Fitting an antibody Fv to an N-acetyltransferase

An arginine projects from a helix of the target, an N-acetyltransferase from Sphaerotilaceae, and both chains of the starting antibody fragment gather around it. The structures and binding outcomes that follow are computational estimates, and none has been measured.

Target sequence: MNPPVQHNPDQNRFECSLQGALALCQYRRRDGGVDFVHTEVPEALSGQGVAAAMVRQALEWARSEGLSVRPLCSYVASYMRRHPETQDLLERGA

Starting Fv: VH: EVQLLESGGDLIQPGGSLRLSCAASGVTLSGYEMSWVRQAPGKGLEWVSIIYTDGYTDYADSVKGRFTISRDNSKNTLYLQMHSLRAEDTAVYYCARDSSKDGFGVWGKGTTVTVSS VL: DIVMTQSPSFLSASVGDRVTITCRASQGVFPLLAWYQQKPGKAPKLLIQATDTLASGVPSRFSGSGSGTEFTLTISSLQPEDFATYYCQQYLSIPLTFGQGTKVEIK

Structure prediction before any mutation:
Amino acid sequence: MNPPVQHNPDQNRFECSLQGALALCQYRRRDGGVDFVHTEVPEALSGQGVAAAMVRQALEWARSEGLSVRPLCSYVASYMRRHPETQDLLERGA
Amino acid sequence: EVQLLESGGDLIQPGGSLRLSCAASGVTLSGYEMSWVRQAPGKGLEWVSIIYTDGYTDYADSVKGRFTISRDNSKNTLYLQMHSLRAEDTAVYYCARDSSKDGFGVWGKGTTVTVSS
Amino acid sequence: DIVMTQSPSFLSASVGDRVTITCRASQGVFPLLAWYQQKPGKAPKLLIQATDTLASGVPSRFSGSGSGTEFTLTISSLQPEDFATYYCQQYLSIPLTFGQGTKVEIK
Repeated sequence: MNPPVQHNPDQNRFECSLQGALALCQYRRRDGGVDFVHTEVPEALSGQGVAAAMVRQALEWARSEGLSVRPLCSYVASYMRRHPETQDLLERGA
Repeated sequence: EVQLLESGGDLIQPGGSLRLSCAASGVTLSGYEMSWVRQAPGKGLEWVSIIYTDGYTDYADSVKGRFTISRDNSKNTLYLQMHSLRAEDTAVYYCARDSSKDGFGVWGKGTTVTVSS
Repeated sequence: DIVMTQSPSFLSASVGDRVTITCRASQGVFPLLAWYQQKPGKAPKLLIQATDTLASGVPSRFSGSGSGTEFTLTISSLQPEDFATYYCQQYLSIPLTFGQGTKVEIK
């Protein structure tokens, strides 16, 4: 199942428009990095894998852009905890 | 007001079994990630297990295969089933509301498990 | 596992002192680092989340900072009610891990 995720760079978000409802994953750019600040999935779209699809594509985009990630919303933080291969995107102390 | 109350701690012999309960009020547990954290006498905090909102679970290596976390949504209660208990499992056990973004914001009062011959 | 190391393990200070506790992670965890206060016989209480954000109801004399692998908790003017044990905790990666604790005693 592949929810139709689109990147809306003018609004600094990834989004999924489906069944007349809009889910979003909002970010904020910073120098060399990106903060994911809010993820919202309307109840009408819940249980369809929409949040995971948006977050996966957002993190793939951050990697392709060479951006470090701060997971400042609970969906992105939980996703990264459960997907350790994404954790190299975080700022490192070394 | 969110409150968590643990029960089921006891004095038990090595090899024994116990089930801990964490009753919640002011919150529906199924909407949150929930963890068990323990503290041996005079020692620091050790995370034990988590159950996620979708039912996925994780465990510390020290308890894998011996402990099972679960929840009963009809009773709004979190459980920790413990088998093959060892002396090093002696601790106060806390349940806590986990947040991947915010850490452990709500803790129960704890229940004491003592494993001794 | 991400090892969390606190320094110092123990300190003694006077009311009014500025107290700084350091926490080092064996790999990067920023910003998913919390600080807890625990008094004897009580459950831990969340003080700081996300490295530098005060939890609700926590006095402003508490502050957190850090990045990468190095983090600090600062109490700007120690009060009698602040004697306790303090723990840092990373909550990025399973297993979730705590520092060994820093016991703060009032002189």

HC and LC mark residues of the binder's heavy and light chains, numbered sequentially along each chain. The arginine is target R81, which shares its helix with S74, A77, S78 and R82. Nearby lie a strand carrying R70 and P71 and a tail running from L90 to A94. Each step mutates the running best, initially the starting Fv, and only an improvement is carried forward.

Step 1 makes three HC mutations: D to T at position 54, S to T at 99 and S to D at 100. D54 forms a salt bridge with target R82, S99 grazes R81, and S100 rests on A77 and S78. Against the running best, the predicted binding outcome is a large loss. No reliable pose emerges. Removing the charge at 54 or pressing a new one against the helix could be responsible.

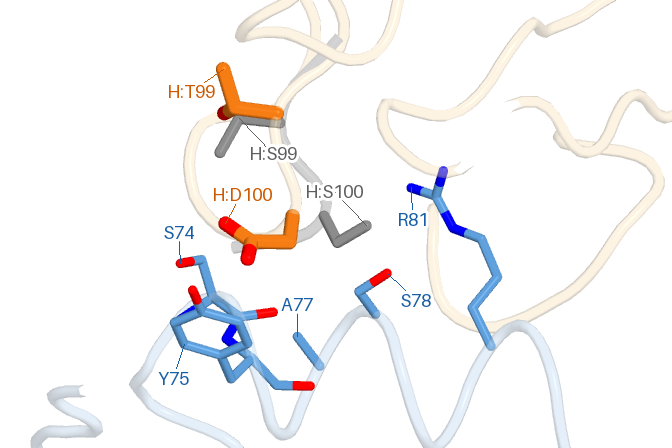
HC S to D at 100 and S to T at 99 near target S74, A77, S78 and R81, with old side chains gray, new ones orange and target residues blue. Throughout, dashed lines are the polar contacts of just the one model drawn; some don't hold up in repeat predictions, and the text doesn't count them.

Step 2 changes HC D to Q at position 98, LC S to T at 93 and LC I to L at 94. D98 pairs with target R81, I94 lies against it, and S93 brushes R81 and Q87. The variant is predicted to associate far less readily than the running best, and its placement is uncertain. Glutamine lacks aspartate's charge, though the LC mutations may also disturb the fit around R81.

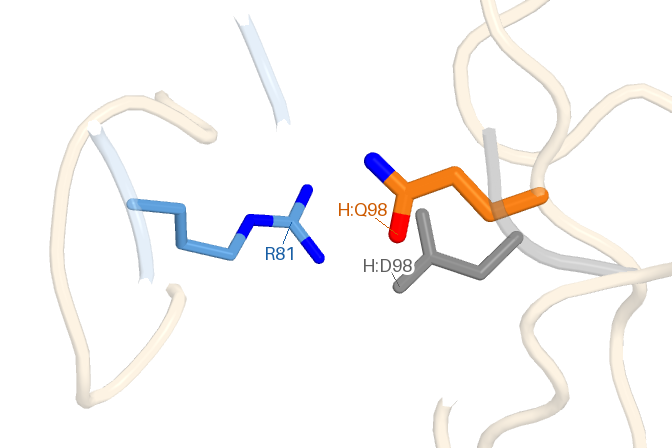
HC D to Q at 98 beside target R81.

Step 3 introduces HC D to E at position 54, HC K to F at 101 and LC L to Q at 96. The original residues meet target R82, the L72 to S74 stretch and R81, respectively. This binder is a much weaker predicted hit than the running best, with no dependable pose. Glutamate keeps the charge but reaches farther, while glutamine makes a greasy contact polar; either might matter, as might the new ring.

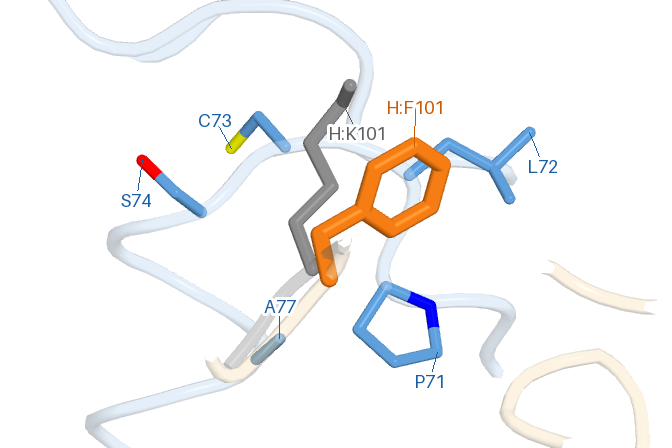
HC K to F at 101 with target P71, L72, C73, S74 and A77.

Step 4 is a single mutation, LC F to S at position 30, where the ring lies against target R70 and E91. Relative to the running best, the computed binding outcome is a wash, so F30 stays. Serine only skims L90 and E91, suggesting that the ring contributes little in this arrangement.

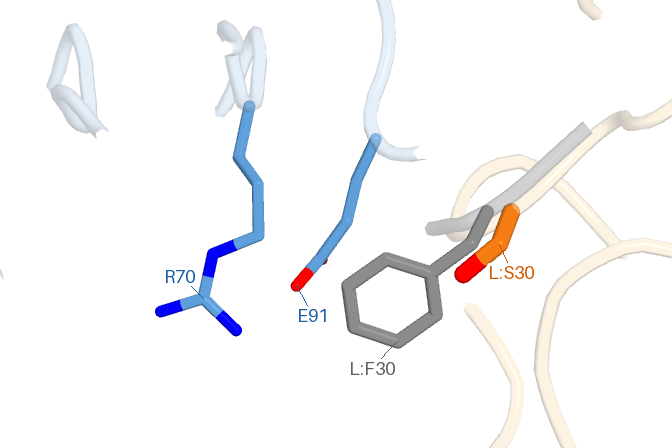
LC F to S at 30 near target R70 and E91.

Step 5 makes three LC mutations: G to K at position 28, L to N at 32 and Y to F at 91. G28 grazes target R92, L32 covers P71, and Y91 has a backbone hydrogen bond with R81. The variant is expected to associate less readily than the running best. K28 still only grazes R92, and F91 keeps the hydrogen bond, but N32 lets go of the target. Elsewhere, HC E33 gains a salt bridge to R81 while LC L92 leaves L90. Losing the nonpolar cover on P71 is a plausible cause, though it is not isolated.

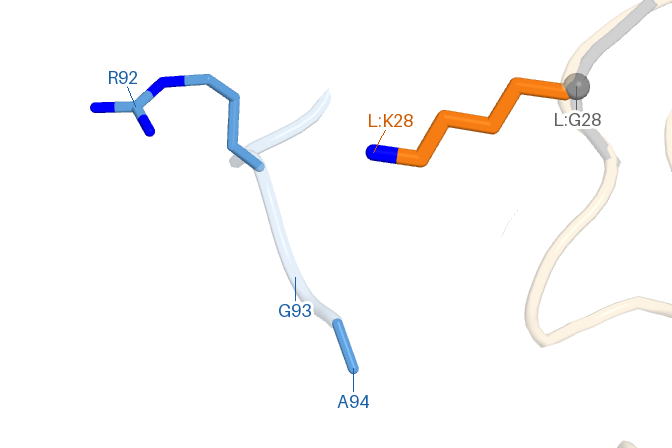
LC G to K at 28 with target R92, G93 and A94.

Step 6 changes only HC D to R at position 54, the salt-bridge partner of target R82. The resulting binder is a far weaker predicted hit than the running best and has no convincing pose. Here the cost belongs to one mutation, probably because it replaces an attractive charge pair with two bulky positive groups facing each other.

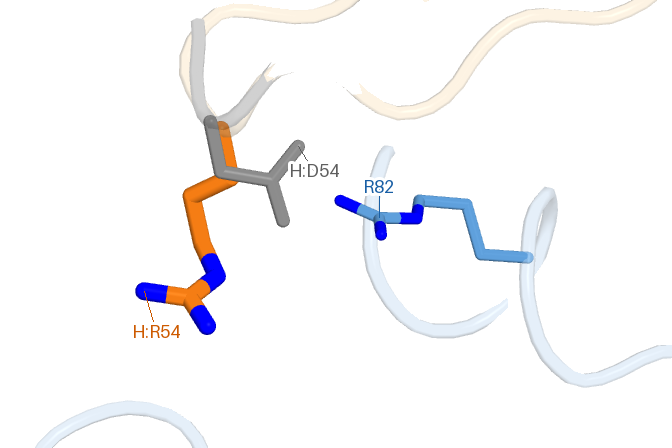
HC D to R at 54 opposite target R82.

Step 7 mutates LC F to L at position 30, P to R at 31 and L to G at 96. F30 touches target R70 and E91, P31 touches R70, and L96 supports R81. Compared with the running best, the modelled binding outcome is a heavy loss. The complex cannot be placed reliably. The new arginine may repel R70, and glycine may leave a hollow beside R81.

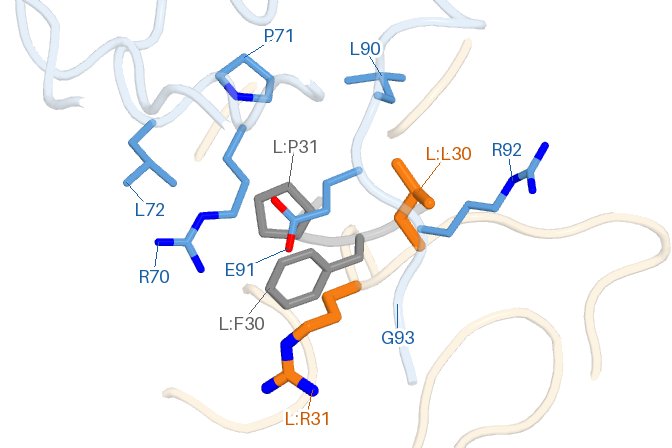
LC F to L at 30 and P to R at 31 near target R70, P71 and E91.

Step 8 combines HC D to Y at position 54, LC G to R at 28 and LC L to F at 96. These positions pair with target R82, brush R92 and lie against R81, respectively. Predicted association is far poorer than for the running best, and no trustworthy pose results. R82 would lose its acidic partner, and a ring at 96 might crowd R81.

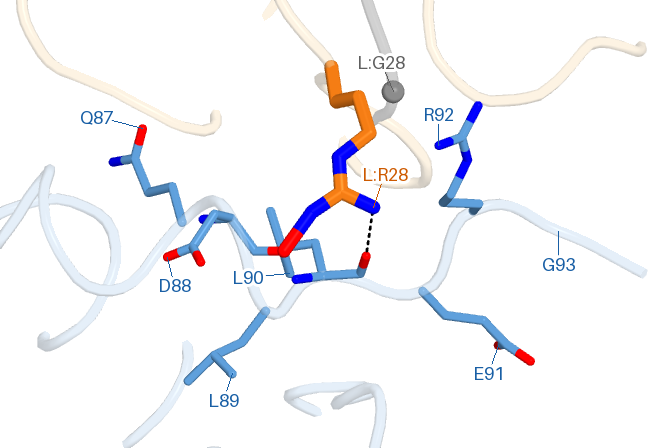
LC G to R at 28 beside the target stretch from Q87 to G93.

Step 9 makes HC S to D at position 100, LC L to K at 32 and LC L to I at 92. S100 sits on target A77 and S78, L32 on P71, and L92 on Q87 and L90. This binder is predicted to be a much weaker hit than the running best, and its pose is unresolved. Two charges enter close-packed positions, where shedding their surrounding water could be costly.

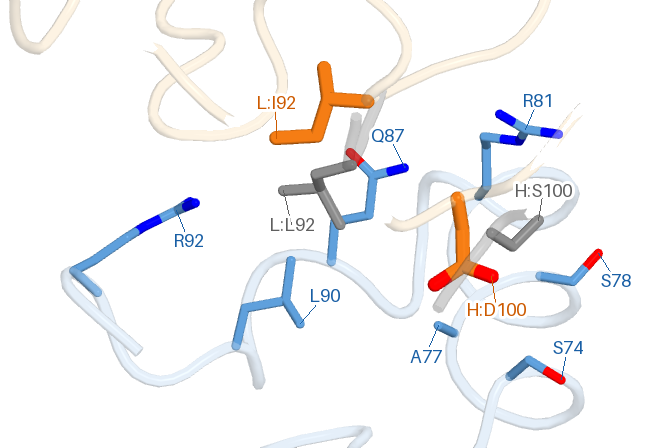
LC L to I at 92 and HC S to D at 100 with target A77, S78, Q87 and L90.

Step 10 changes LC P to Y at position 31, where proline rests on target R70. The predicted binding outcome is a gain over the running best, and the mutation is kept. Tyrosine lies against E91 and R92 instead. HC Y52 and S100 gain hydrogen bonds to R81, while LC F30 leaves E91 and LC L92 leaves L90. The broad ring probably gives the target's tail a surface to settle on, although the adjustments around R81 may also help.

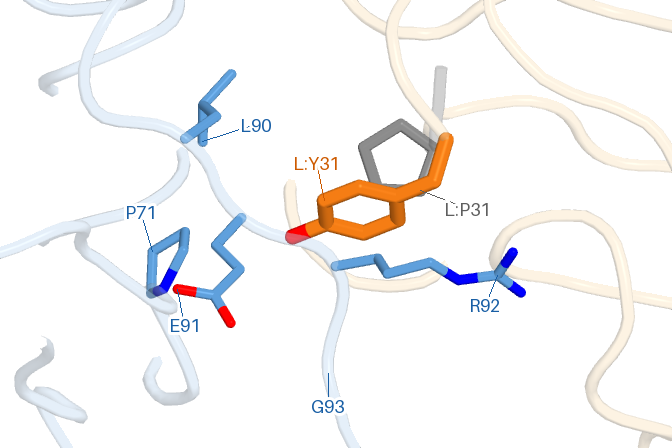
LC P to Y at 31 with target P71, L90, E91 and R92.

Step 11 makes LC Y to F at position 31 and LC D to N at 52. Y31 lies against target E91 and R92, and D52 now forms a salt bridge with R92. The variant is predicted to associate more readily than the running best and replaces it. F31 lightly touches P71, L90 and E91, N52 grazes A94, and HC S100 loses its hydrogen bond to R81. These sparser contacts do not explain the improvement, and neither mutation can claim it alone.

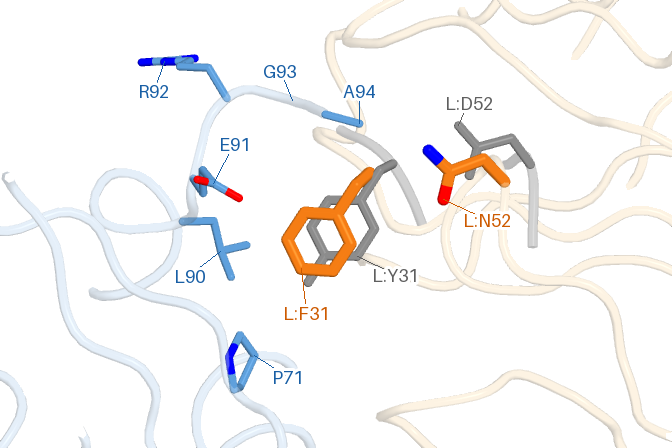
LC Y to F at 31 and D to N at 52 near target E91, R92 and A94.

Step 12 introduces HC D to L at position 98, HC S to R at 99 and LC L to F at 96. All adjoin target R81: D98 by a salt bridge, S99 glancingly and L96 by packing. The binder is a far weaker computed hit than the running best, with no credible pose. Removing an acid and adding a base likely makes this pocket less welcoming to arginine, and the ring may add crowding.

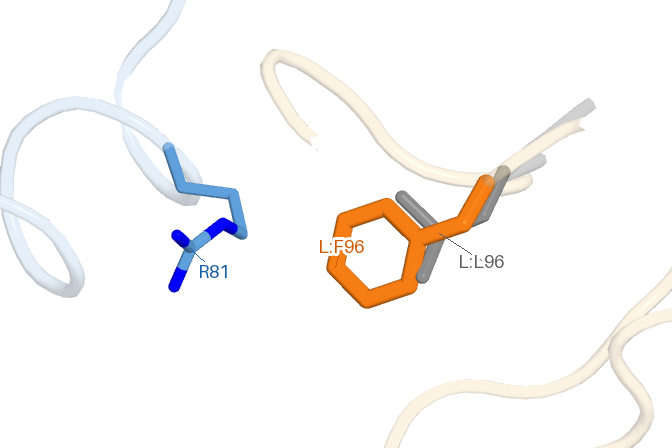
LC L to F at 96 beside target R81.

Step 13 changes only LC F to L at position 30, whose ring now contacts target Q87, L90 and R92. Set against the running best, the predicted binding outcome is a large loss. Leucine retains only L90. HC Y52 and LC Y91 lose their hydrogen bonds to R81, although HC E33 gains a salt bridge there. Since serine is tolerated in step 4, the ring's value seems to depend on its surroundings, and here it may steady the wider interface.

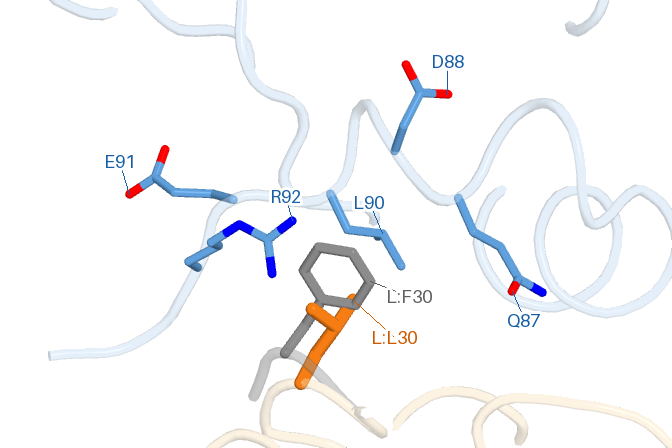
LC F to L at 30 with target Q87, L90 and R92.

Step 14 makes HC D to N at position 98, HC S to F at 100 and LC Y to L at 91. D98 and Y91 hold target R81 by a salt bridge and a backbone hydrogen bond, while S100 lies on A77 and S78. The variant is expected to associate much less readily than the running best, and no firm pose appears. Phenylalanine may be too large beside the helix, though the other mutations could equally unsettle R81.

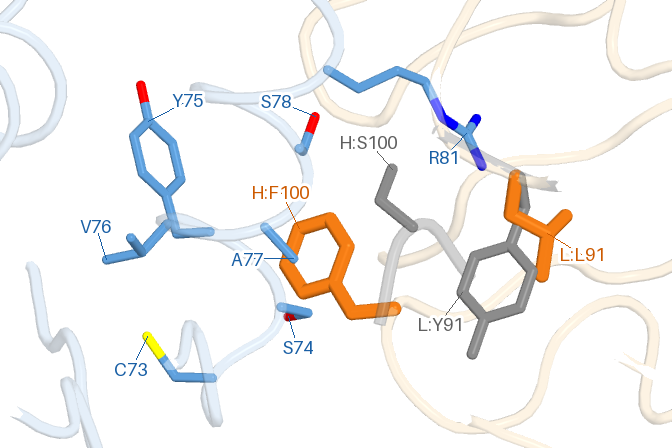
HC S to F at 100 and LC Y to L at 91 near target A77, S78 and R81.

Step 15 changes HC D to G at position 102, HC F to M at 104 and LC F to P at 31. Neither HC residue has a steady target contact, and F31 only brushes P71, L90 and E91. This binder is a stronger predicted hit and becomes the running best. The pose shifts, with the restored proline lying against target R70, P71 and L72. G102 grazes S74, and M104 stays out of contact. HC S99 and S100 form backbone hydrogen bonds with S74, while S100 leaves A77 and S78 and HC D98 gives up its salt bridge to R81. Glycine's flexibility may let the HC loop reseat, but the credit belongs to the set.

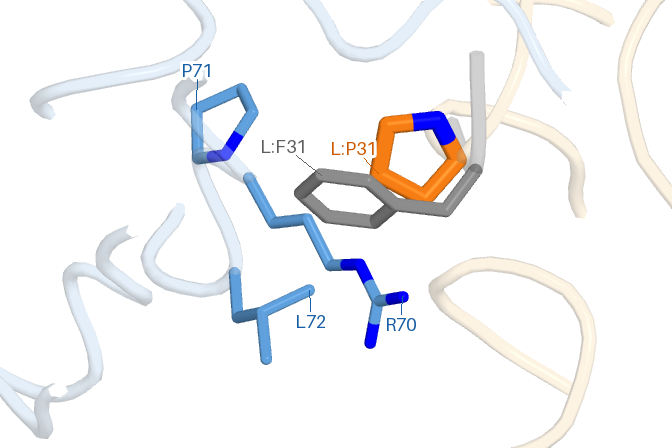
LC F to P at 31 with target R70, P71 and L72.

Step 16 mutates HC Y to W at position 52 and LC Y to E at 91. Y52 rests on target S78 and R82, and Y91 has its backbone hydrogen bond with R81. With the running best as reference, the computed binding outcome is a severe loss, and the pose is indeterminate. Tryptophan may overfill its space, or glutamate may fail to replace the structural support of a ring.

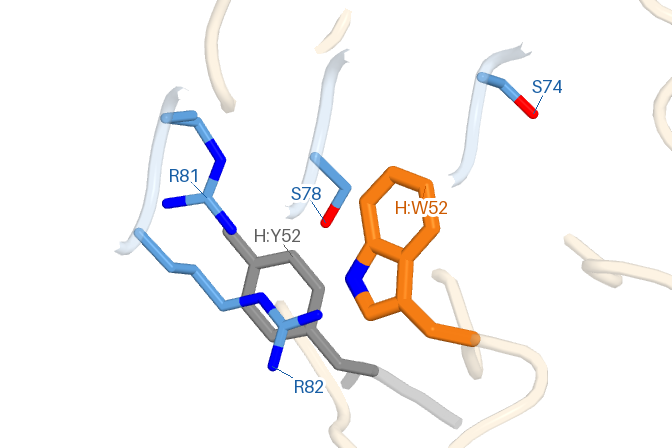
HC Y to W at 52 with target S74, S78, R81 and R82.

Step 17 combines HC D to I at position 98, HC K to F at 101 and LC F to Y at 30. D98 now has no steady target contact, K101 skims L72, and F30 lies against R70 and E91. The variant is predicted to associate about as readily as the running best, which stands. I98 stays clear of the target, F101 grazes L72 and S74, and Y30 keeps the packing and adds a hydrogen bond to R70. The HC positions seem tolerant because they are now peripheral, and the new bond brings no evident net benefit.

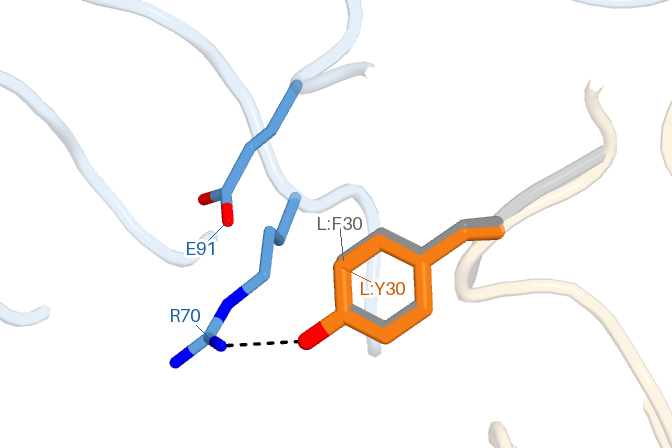
LC F to Y at 30 beside target R70 and E91.

The best design overall comes from step 15. It is predicted to bind far better than the starting Fv, with a confidently modelled interface. It carries LC D to N at position 52, HC D to G at 102 and HC F to M at 104, while LC position 31 has returned to proline.

Final Fv: VH: EVQLLESGGDLIQPGGSLRLSCAASGVTLSGYEMSWVRQAPGKGLEWVSIIYTDGYTDYADSVKGRFTISRDNSKNTLYLQMHSLRAEDTAVYYCARDSSKGGMGVWGKGTTVTVSS VL: DIVMTQSPSFLSASVGDRVTITCRASQGVFPLLAWYQQKPGKAPKLLIQATNTLASGVPSRFSGSGSGTEFTLTISSLQPEDFATYYCQQYLSIPLTFGQGTKVEIK

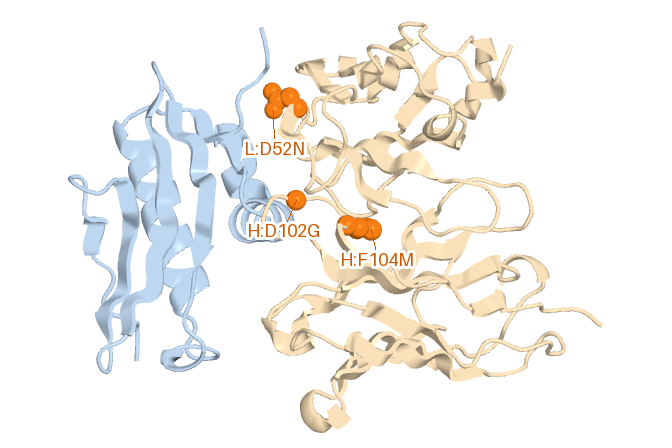
The final complex, with the target pale blue, the binder pale orange and side chains that differ from the start as orange spheres.

The predictions favor a binder that meets the target's neighboring arginines differently. R82 takes a short acid at HC 54, flanked by the tyrosines at HC 52 and 56. R81 takes aliphatic side chains at LC 94 and 96 and a backbone hydrogen bond involving the aromatic residue at LC 91; its salt bridge with HC D98 is dispensable once the pose shifts. Along the same helix, HC E33 hydrogen-bonds to S78, and small serines at HC 99 and 100 bring the loop close to S74, with G102 nearby.

Beside the helix, the favored surface is largely nonpolar: LC F30 on target R70 and E91, P31 on R70 through L72, L32 on P71 and A77, and L92 on Q87 and L90. The clearest things to avoid are arginine at HC 54 and, where the ring engages the target's tail, leucine at LC 30. The predictions also disfavor charge or bulk at HC 100, polar residues at LC 32 and replacements for LC L96, though these cautions rest only on combined mutations.